Designing an antibody against a HigA antidote protein

The target is a HigA family addiction module antidote protein from Chitinophagaceae.

Target sequence: MKTANDITPTHIFHPGVVLGEEIEYRKLTRRSVAKDMGISATVLSEIISGRRNITTATAIKIESALGINALFFLNMQVRYEYYKAKEQMKKTAA

Starting antibody Fv, with each chain numbered sequentially: VH: QVQLVQSEAEVKKPGSSVKVSCKASGGSFSKHAISWVRQAPGQGLEWMGGISIFFDFPNYAQKFQGRVTITADKSTSTAYMELSSLRSEDTAVYYCARTPRESPYGFPFELDYWGQGTLVTVSS VL: DIQMTQSPSSLSASVGDRVTITCRASQSVKNLLNWYQQKPGKAPKLLIYAASSLQSGVPSRFSGSGSGTDFTLTISSLQPEDFATYYCQQSFSNVLTFGQGTKVEIK

Here is the predicted structure of the unmutated complex.
């Protein structure tokens, strides 16, 4: 039986991917979004690639730049970490 | 094809509550946000709130904060809007509507698919 | 909440006329402004999203422009089926808001 994430238990993905998709959907450039967030384009690229986690401060900067409630990204970050940890425990228990 | 089918019209007394349902079919329910928009007779559209279904995270217009509760049941692909302490000015058609985007959080919030509307009449 | 103000409240125009409806936001919504058409007794229909992007199936006589606080919906050559009320709506904030509407009547 599928979970509340029925379509995508195998789609446990870093919330940065979602941020990148949203920037592209809005037809914005990473450079312009990074400027609005007050961060470097390199830092934004690291977030989008999943190499850098979304902190509370970063989530608030995303909200300022894109109008998306900071808690959406923080909840995604927590869910990502939870499912990654749970999947890792499943592997070590086998 | 995506369809949003709402519950039937209701007549309510002042001071009571109403719970309107919105059943989605023809798509992935959890990948979208659902919004609730009402329209009083002869009046404009008024966004009441919405819910990110994947995150189970509702968000409300300030005017309705404290009176409205928006929920979703993933197992039945149904969203609900409950409005309490009804008054005659709450008489309106209540629409559910959905973003076109299939993503876990449903951004951006443009509303492409709309339910047929549910008339709620609050008789004085 | 972000206030959205449309102008005019209503207008009358003839078939073939160019019709312009404006929408002003109380603060910048960048390009996150949508336009809807609503006919009596029907649910609204999305016309334009992201200020200028035409929704699939919407005739090319509809166009949107603007950014920041000032936006315009244009119907280049009004048709009989365009008799409706038009709403703008911002989606910059997670608290969505609509303009009060503009009723377009055919002379």
């Amino acid at each position: 039986m599928k979970t509340a994430n029925d379509i995508t238990p195998t789609h446990i993905f870093h919330p940065g991917v979602v941020l990148g998709e949203e920037i592209e959907y809005r037809k914005l450039t990473r450079r312009s979004v990074a400027k609005d967030m007050g961060i470097s384009a390199t830092v934004l690229s690291e977030i989008i690639s999943g190499r850098r986690n979304i902190t509370t401060a970063t989530a608030i900067k995303i909200e300022s730049a894109l109008g998306i409630n900071a808690l959406f990204f923080l909840n995604m970050q927590v869910r990502y970490e939870y499912y990654k940890a749970k999947e890792q425990m499943k592997k070590t228990a086998a | 094809q995506v369809q949003l089918v709402q519950s039937e019209a209701e007549v309510k007394k002042p001071g009571s509550s109403v719970k309107v349902s919105c059943k989605a079919s023809g798509g992935s329910f959890s990948k979208h946000a659902i919004s609730w928009v009402r329209q009083a007779p002869g009046q404009g559209l008024e966004w009441m709130g919405g819910i990110s279904i994947f995150f189970d995270f509702p968000n409300y217009a300030q005017k309705f904060q404290g009176r409205v509760t928006i929920t979703a049941d993933k197992s039945t692909s149904t969203a609900y809007m409950e409005l309490s302490s009804l008054r005659s000015e709450d008489t309106a058609v209540y629409y559910c509507a959905r973003t076109p985007r299939e993503s876990p959080y449903g951004f951006p919030f443009e509303l492409d698919y709309w339910g047929q509307g549910t008339l709620v009449t609050v008789s004085s | 909440d972000i206030q959205m103000t449309q102008s005019p409240s209503s207008l009358s125009a003839s078939v073939g006329d160019r019709v312009t409806i404006t929408c002003r936001a109380s603060q910048s919504v960048k390009n996150l402004l949508n336009w809807y058409q609503q006919k009596p007794g029907k649910a609204p229909k999305l016309l334009i999203y992201a200020a200028s992007s035409l929704q699939s199936g919407v005739p090319s006589r509809f166009s949107g422009s603007g950014s920041g606080t000032d936006f315009t919906l244009t119907i280049s050559s009004l048709q009989p089926e365009d008799f409706a009320t038009y709403y703008c709506q911002q989606s910059f904030s997670n608290v969505l808001t609509f303009g009060q509407g503009t009723k377009v009547e055919i002379k």

Every structure and every effect on binding described here is a prediction, with outcomes judged by a computed interface score and none by experiment.

Problem: What is the effect of leucine in place of heavy Phe107, in CDR-H3?

Solution: The variant is about level with the starting design by the score. Phenylalanine rests against target Ile68 and Phe72, while leucine keeps Phe72 and trades Ile68 for target Glu22. A smaller nonpolar side chain apparently serves as well as the ring. The starting design remains the template, meaning the best design so far, on which each variant is built.

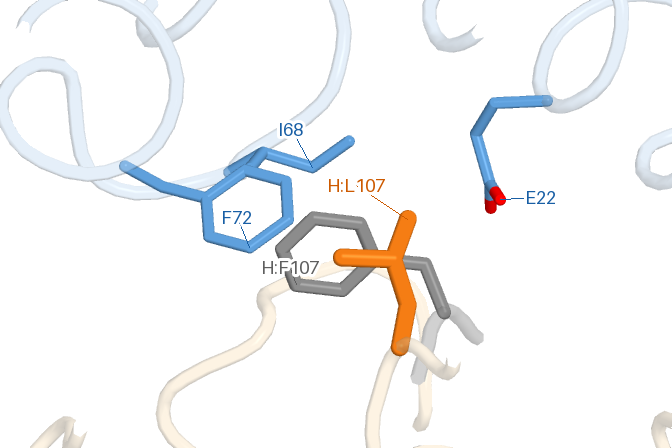
Leucine (orange) in place of heavy Phe107 (gray), with target Glu22, Ile68 and Phe72 (blue). Dashes in these pictures mark polar contacts in a single prediction; the text goes by what most predictions agree on, which may be fewer bonds.

Problem: What about tyrosine in place of both heavy Phe57, in CDR-H2, and heavy Phe107?

Solution: This pair is inferior by the score, and the template stands. Both phenylalanines lie against target Phe72, and heavy Phe107 also meets target Ile68. The variant cannot be placed reliably, so its contacts are unknown. Burying hydroxyl groups on a nonpolar patch may be costly, but neither replacement can be blamed alone.

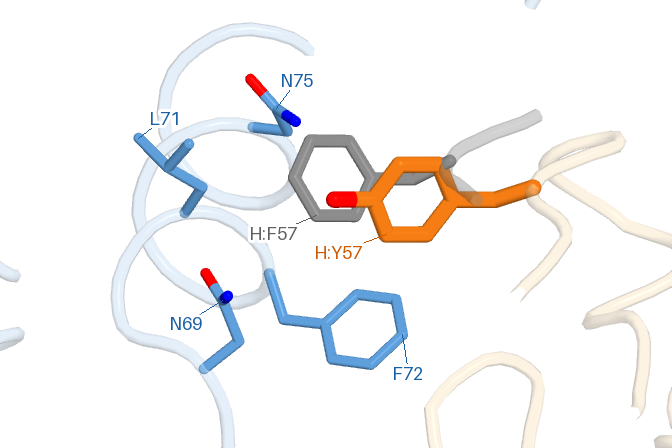
Tyrosine in place of heavy Phe57, with target Asn69, Leu71, Phe72 and Asn75.

Problem: How does glutamine fare in place of light Asn31, in CDR-L1?

Solution: The score is essentially unchanged, so the replacement is not kept. Asparagine only grazes target Arg26, whereas the longer glutamine hydrogen-bonds to its backbone. Elsewhere, heavy Pro104 loses contact with target Phe13, which may offset the new bond.

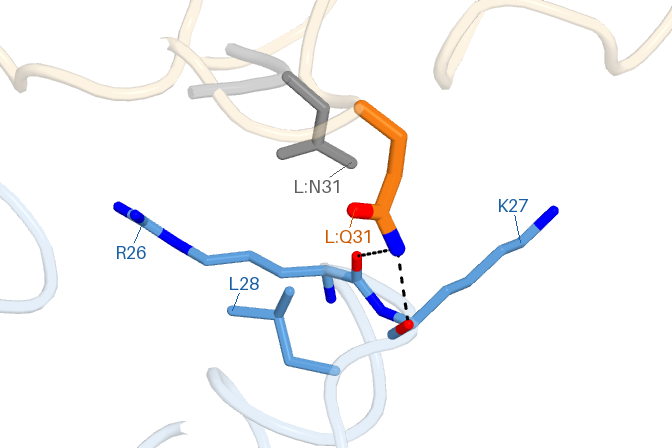
Glutamine in place of light Asn31, with target Arg26, Lys27 and Leu28.

Problem: What follows from serine in place of heavy Phe57 together with asparagine in place of heavy Phe107?

Solution: By the score the variant is inferior, and both phenylalanines stay. No dependable model of the complex emerges. Small polar side chains probably cover target Ile68 and Phe72 poorly compared with the two rings, though the share of each replacement is unknown.

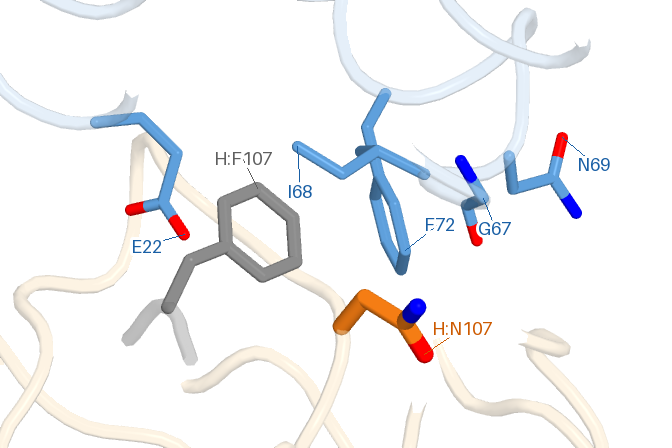
Asparagine in place of heavy Phe107, with the variant laid onto the earlier design's pose beside target Glu22, Ile68 and Phe72.

Problem: What happens with histidine in place of heavy Phe109, in CDR-H3, and tryptophan in place of light Phe92, in CDR-L3?

Solution: The combination is superior by the score and becomes the template. Heavy Phe109 has no consistent partner, but histidine, with its polar ring, hydrogen-bonds to target Glu22 and leans on target Tyr25. Light Phe92 covers target Ala65, Leu66 and Gly67. The larger tryptophan keeps Leu66, reaches target Leu28 and forms a backbone hydrogen bond with target Arg26. Either replacement, or both, could account for the gain.

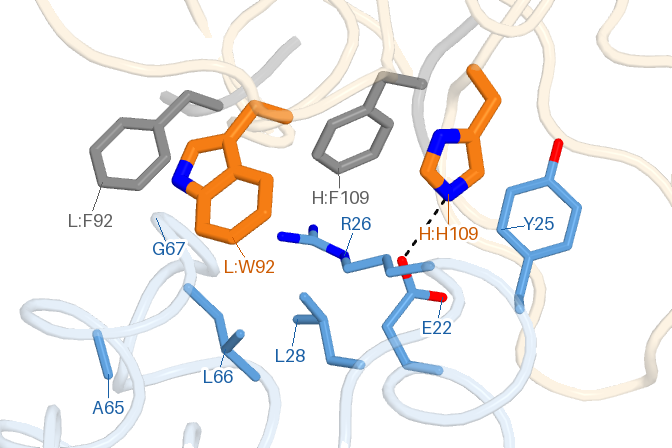
Tryptophan in place of light Phe92 and histidine in place of heavy Phe109, with target Glu22, Tyr25, Arg26, Leu28 and Leu66.

Problem: What does glutamine do in place of heavy Phe57?

Solution: It scores on a par with the template, which is retained. Here phenylalanine touches target Leu71, Phe72 and Asn75, and glutamine keeps the latter two. Heavy Phe55 shifts from target Phe72 to Val18, and light Trp92 adds contact with target Arg26. Glutamine seems long enough to cover much of the same surface without an aromatic ring.

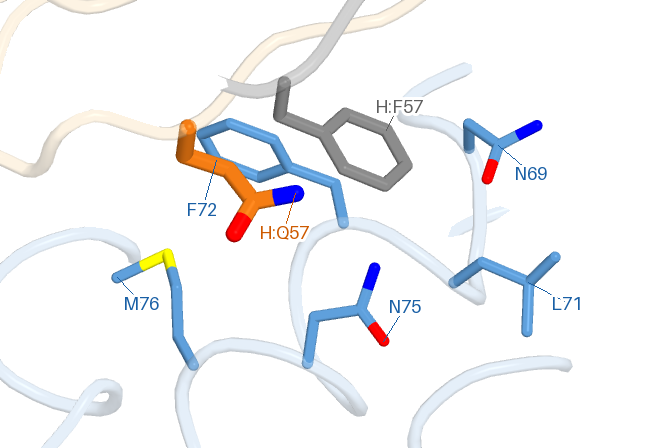
Glutamine in place of heavy Phe57, with target Leu71, Phe72 and Asn75.

Problem: How does the design respond to tryptophan in place of heavy Glu110, in CDR-H3?

Solution: The score rates it inferior, so glutamate stays. Glutamate hydrogen-bonds to target Tyr25, while tryptophan merely lies against it. Light Asn31 gains a hydrogen bond to the backbone of target Arg26, and light Trp92 meets target Ala65, but these do not compensate. The site may prefer a polar partner for the tyrosine, or may have little room for an indole.

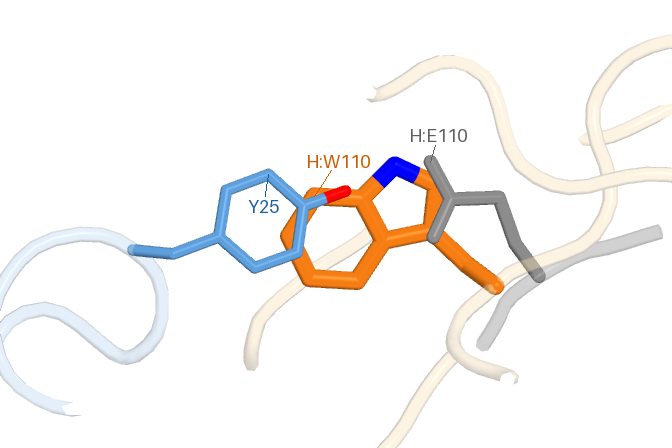
Tryptophan in place of heavy Glu110, with target Tyr25.

Problem: What comes of aspartate in place of heavy His109?

Solution: The two are roughly tied by the score, and histidine is kept. Aspartate gives up the hydrogen bond to target Glu22 and bonds to target Tyr25, which loses its bond with heavy Glu110. Light Trp92 gains contact with target Arg26. The bond to Glu22 thus appears dispensable, and one acid may stand in for another beside the tyrosine.

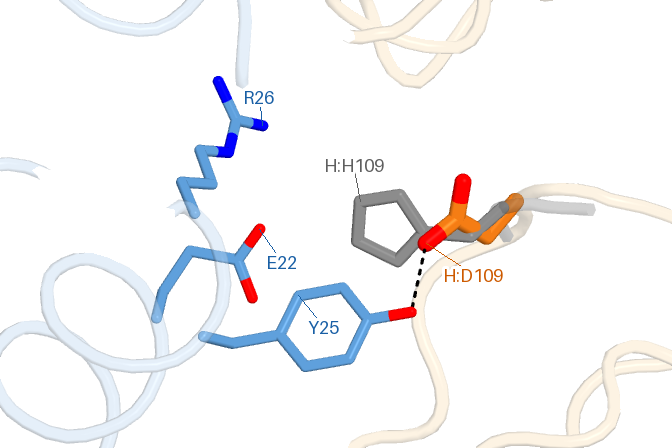
Aspartate in place of heavy His109, with target Glu22, Tyr25 and Arg26.

Problem: What is the result of histidine in place of heavy Phe55, in CDR-H2?

Solution: The score hardly moves, and the template stays. Histidine preserves the backbone hydrogen bond with target Arg79 but loses the packing against target Phe72 and Met76. Nearby, heavy Phe57 leaves target Leu71 and picks up Met76 and Arg79, perhaps making up the loss. Light Trp92 also adds contact with target Arg26.

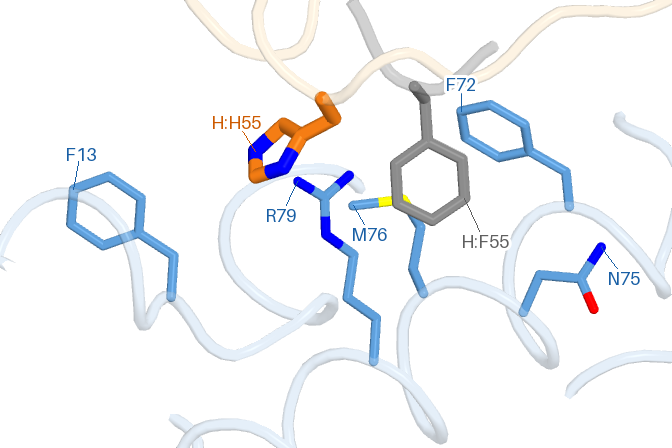
Histidine in place of heavy Phe55, with target Phe72, Met76 and Arg79.

Problem: How does glutamate fare in place of light Trp92?

Solution: It is far inferior by the score and is discarded. Tryptophan sits against target Leu28 and Leu66 and makes a backbone hydrogen bond with target Arg26. With glutamate, the antibody's position on the target is uncertain. A likely cause is that a broad nonpolar ring gives way to a charge beside two leucines.

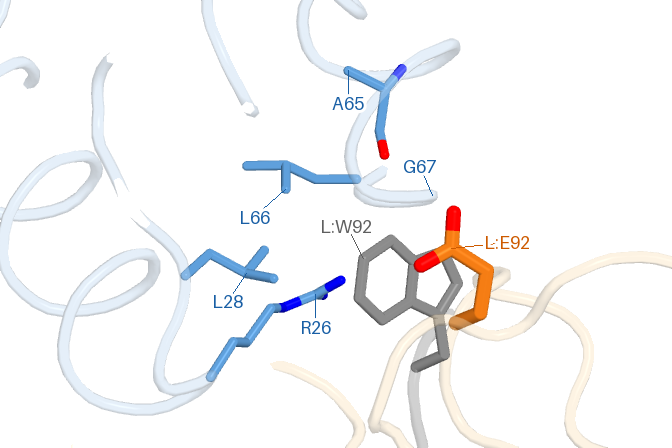
Glutamate in place of light Trp92, with target Arg26, Leu28 and Leu66.

Problem: What about tyrosine in place of light Leu32, in CDR-L1?

Solution: Superior by the score, this variant is the new template. Leucine only touches target Arg26, while tyrosine also hydrogen-bonds to its backbone, plausibly helped by its reach and hydroxyl group. The heavy chain adjusts too, so the gain may not be purely local. Heavy Asp56 gains a backbone hydrogen bond with target Arg79, heavy Phe55 moves from target Phe72 to Val18, and heavy Phe57 moves from target Leu71 to Met76. Heavy Glu110 loses its bond to target Tyr25.

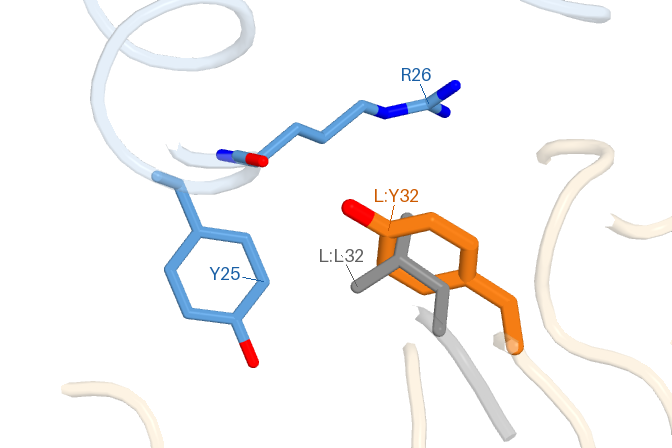
Tyrosine in place of light Leu32, with target Tyr25 and Arg26.

Problem: On this template, what does histidine do in place of heavy Phe55?

Solution: Now it is inferior by the score, and phenylalanine remains. Histidine holds on to target Phe13, Val18 and the backbone bond with Arg79, but loses Met76. Heavy Ser103 also loses its hydrogen bond to target Glu21, and heavy Tyr105 parts from target Val18. With this position now among three nonpolar target residues, a smaller, more polar ring may be harder to tolerate.

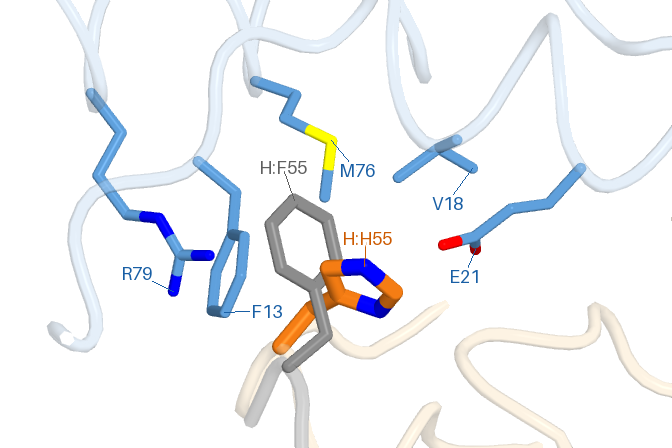
Histidine in place of heavy Phe55, with target Phe13, Val18, Glu21, Met76 and Arg79.

Problem: What follows from isoleucine in place of heavy Ser52, in CDR-H2?

Solution: The score ranks it superior, and it is carried forward. Serine makes no lasting contact, whereas isoleucine reaches target Val18, a natural match between two branched nonpolar side chains. Heavy Glu110 regains its bond to target Tyr25, which light Tyr32 now touches too. These gains seem to outweigh losing the salt bridge from heavy Arg101 to target Glu22 and the hydrogen bond from light Ser93 to the backbone of target Gly67.

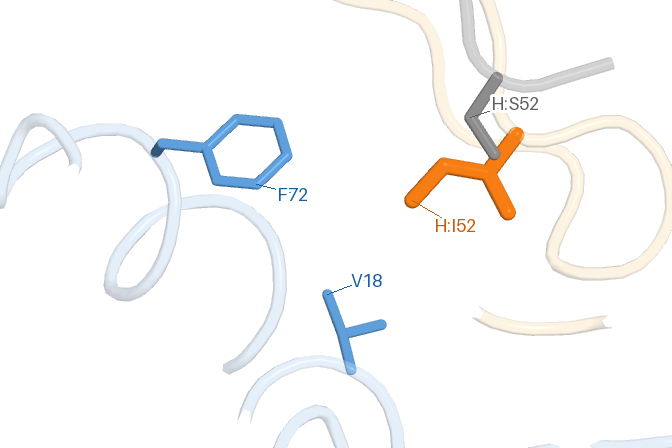
Isoleucine in place of heavy Ser52, with target Val18 and Phe72.

Problem: On this template, what does leucine do in place of heavy Phe107?

Solution: This time it is superior by the score and joins the template. Both side chains touch target Val18, Glu22, Ile68 and Phe72, so the contacts do not explain the difference. Leucine may fit more comfortably now that heavy Ile52 also meets target Val18. A replacement that is neutral in one setting can evidently matter in another.

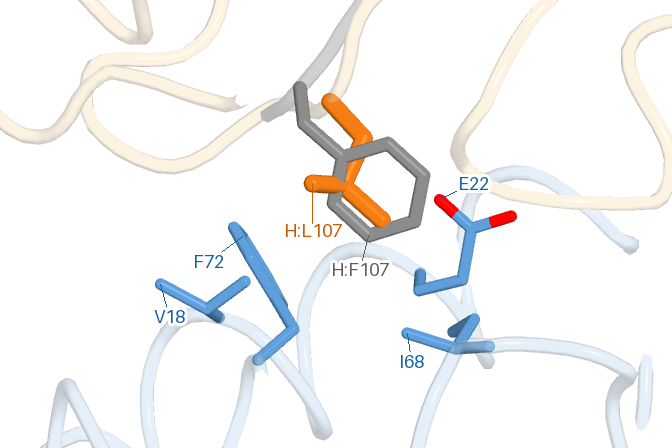
Leucine in place of heavy Phe107, with target Val18, Glu22, Ile68 and Phe72.

Problem: What is the effect of proline in place of heavy Phe57?

Solution: The variant is inferior by the score and is set aside. Phenylalanine spans target Phe72, Asn75, Met76 and Arg79, but proline reaches only Asn75. Heavy Phe55 gains target His14 yet loses its backbone bond with Arg79. New salt bridges, from heavy Asp56 to target Arg79 and from heavy Arg101 to target Glu24, do not make up the difference. Proline is probably too short to cover this helix face, and may also constrain the loop.

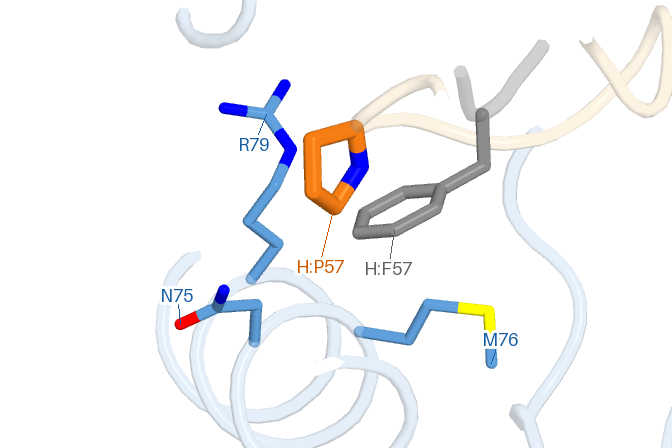
Proline in place of heavy Phe57, with the old binder laid onto the new pose beside target Asn75, Met76 and Arg79.

The best design overall is: VH: QVQLVQSEAEVKKPGSSVKVSCKASGGSFSKHAISWVRQAPGQGLEWMGGIIIFFDFPNYAQKFQGRVTITADKSTSTAYMELSSLRSEDTAVYYCARTPRESPYGLPHELDYWGQGTLVTVSS VL: DIQMTQSPSSLSASVGDRVTITCRASQSVKNYLNWYQQKPGKAPKLLIYAASSLQSGVPSRFSGSGSGTDFTLTISSLQPEDFATYYCQQSWSNVLTFGQGTKVEIK

It carries heavy Ile52, Leu107 and His109 with light Tyr32 and Trp92. It is far superior to the starting design by the score, and its interface is predicted with confidence.

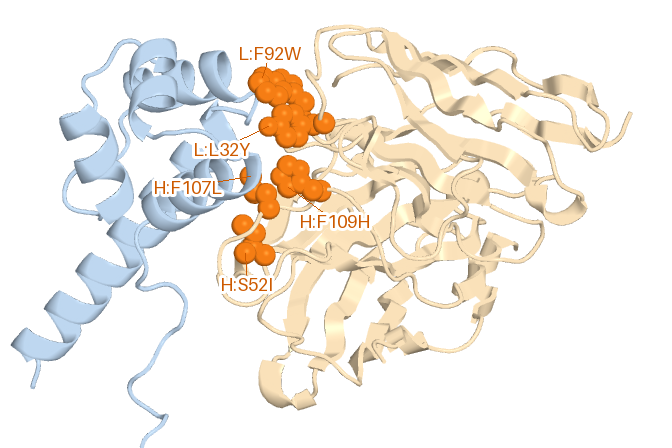
The final complex, with the target pale blue, the binder pale orange and the side chains that differ from the start as orange spheres.

The predictions favor nonpolar cover for the target surface formed by Phe13, Val18, Ile68, Phe72 and Met76. On the heavy chain, that means isoleucine at 52, phenylalanine at 55, leucine at 107 and a side chain with reach at 57, where phenylalanine serves and glutamine is tolerated on an earlier template. Around target Glu21, Glu22 and Tyr25 they favor polar partners, supplied by heavy Arg101, Ser103, His109 and Glu110. On the light chain they favor large aromatics, with Tyr32 against target Tyr25 and Arg26, and Trp92 across target Arg26 and Ala65 to Gly67.

They weigh most heavily against glutamate at light 92. They also disfavor making heavy 57 and 107 more polar together, proline at heavy 57, tryptophan at heavy 110, and histidine at heavy 55 once that position lies against target Phe13 and Val18.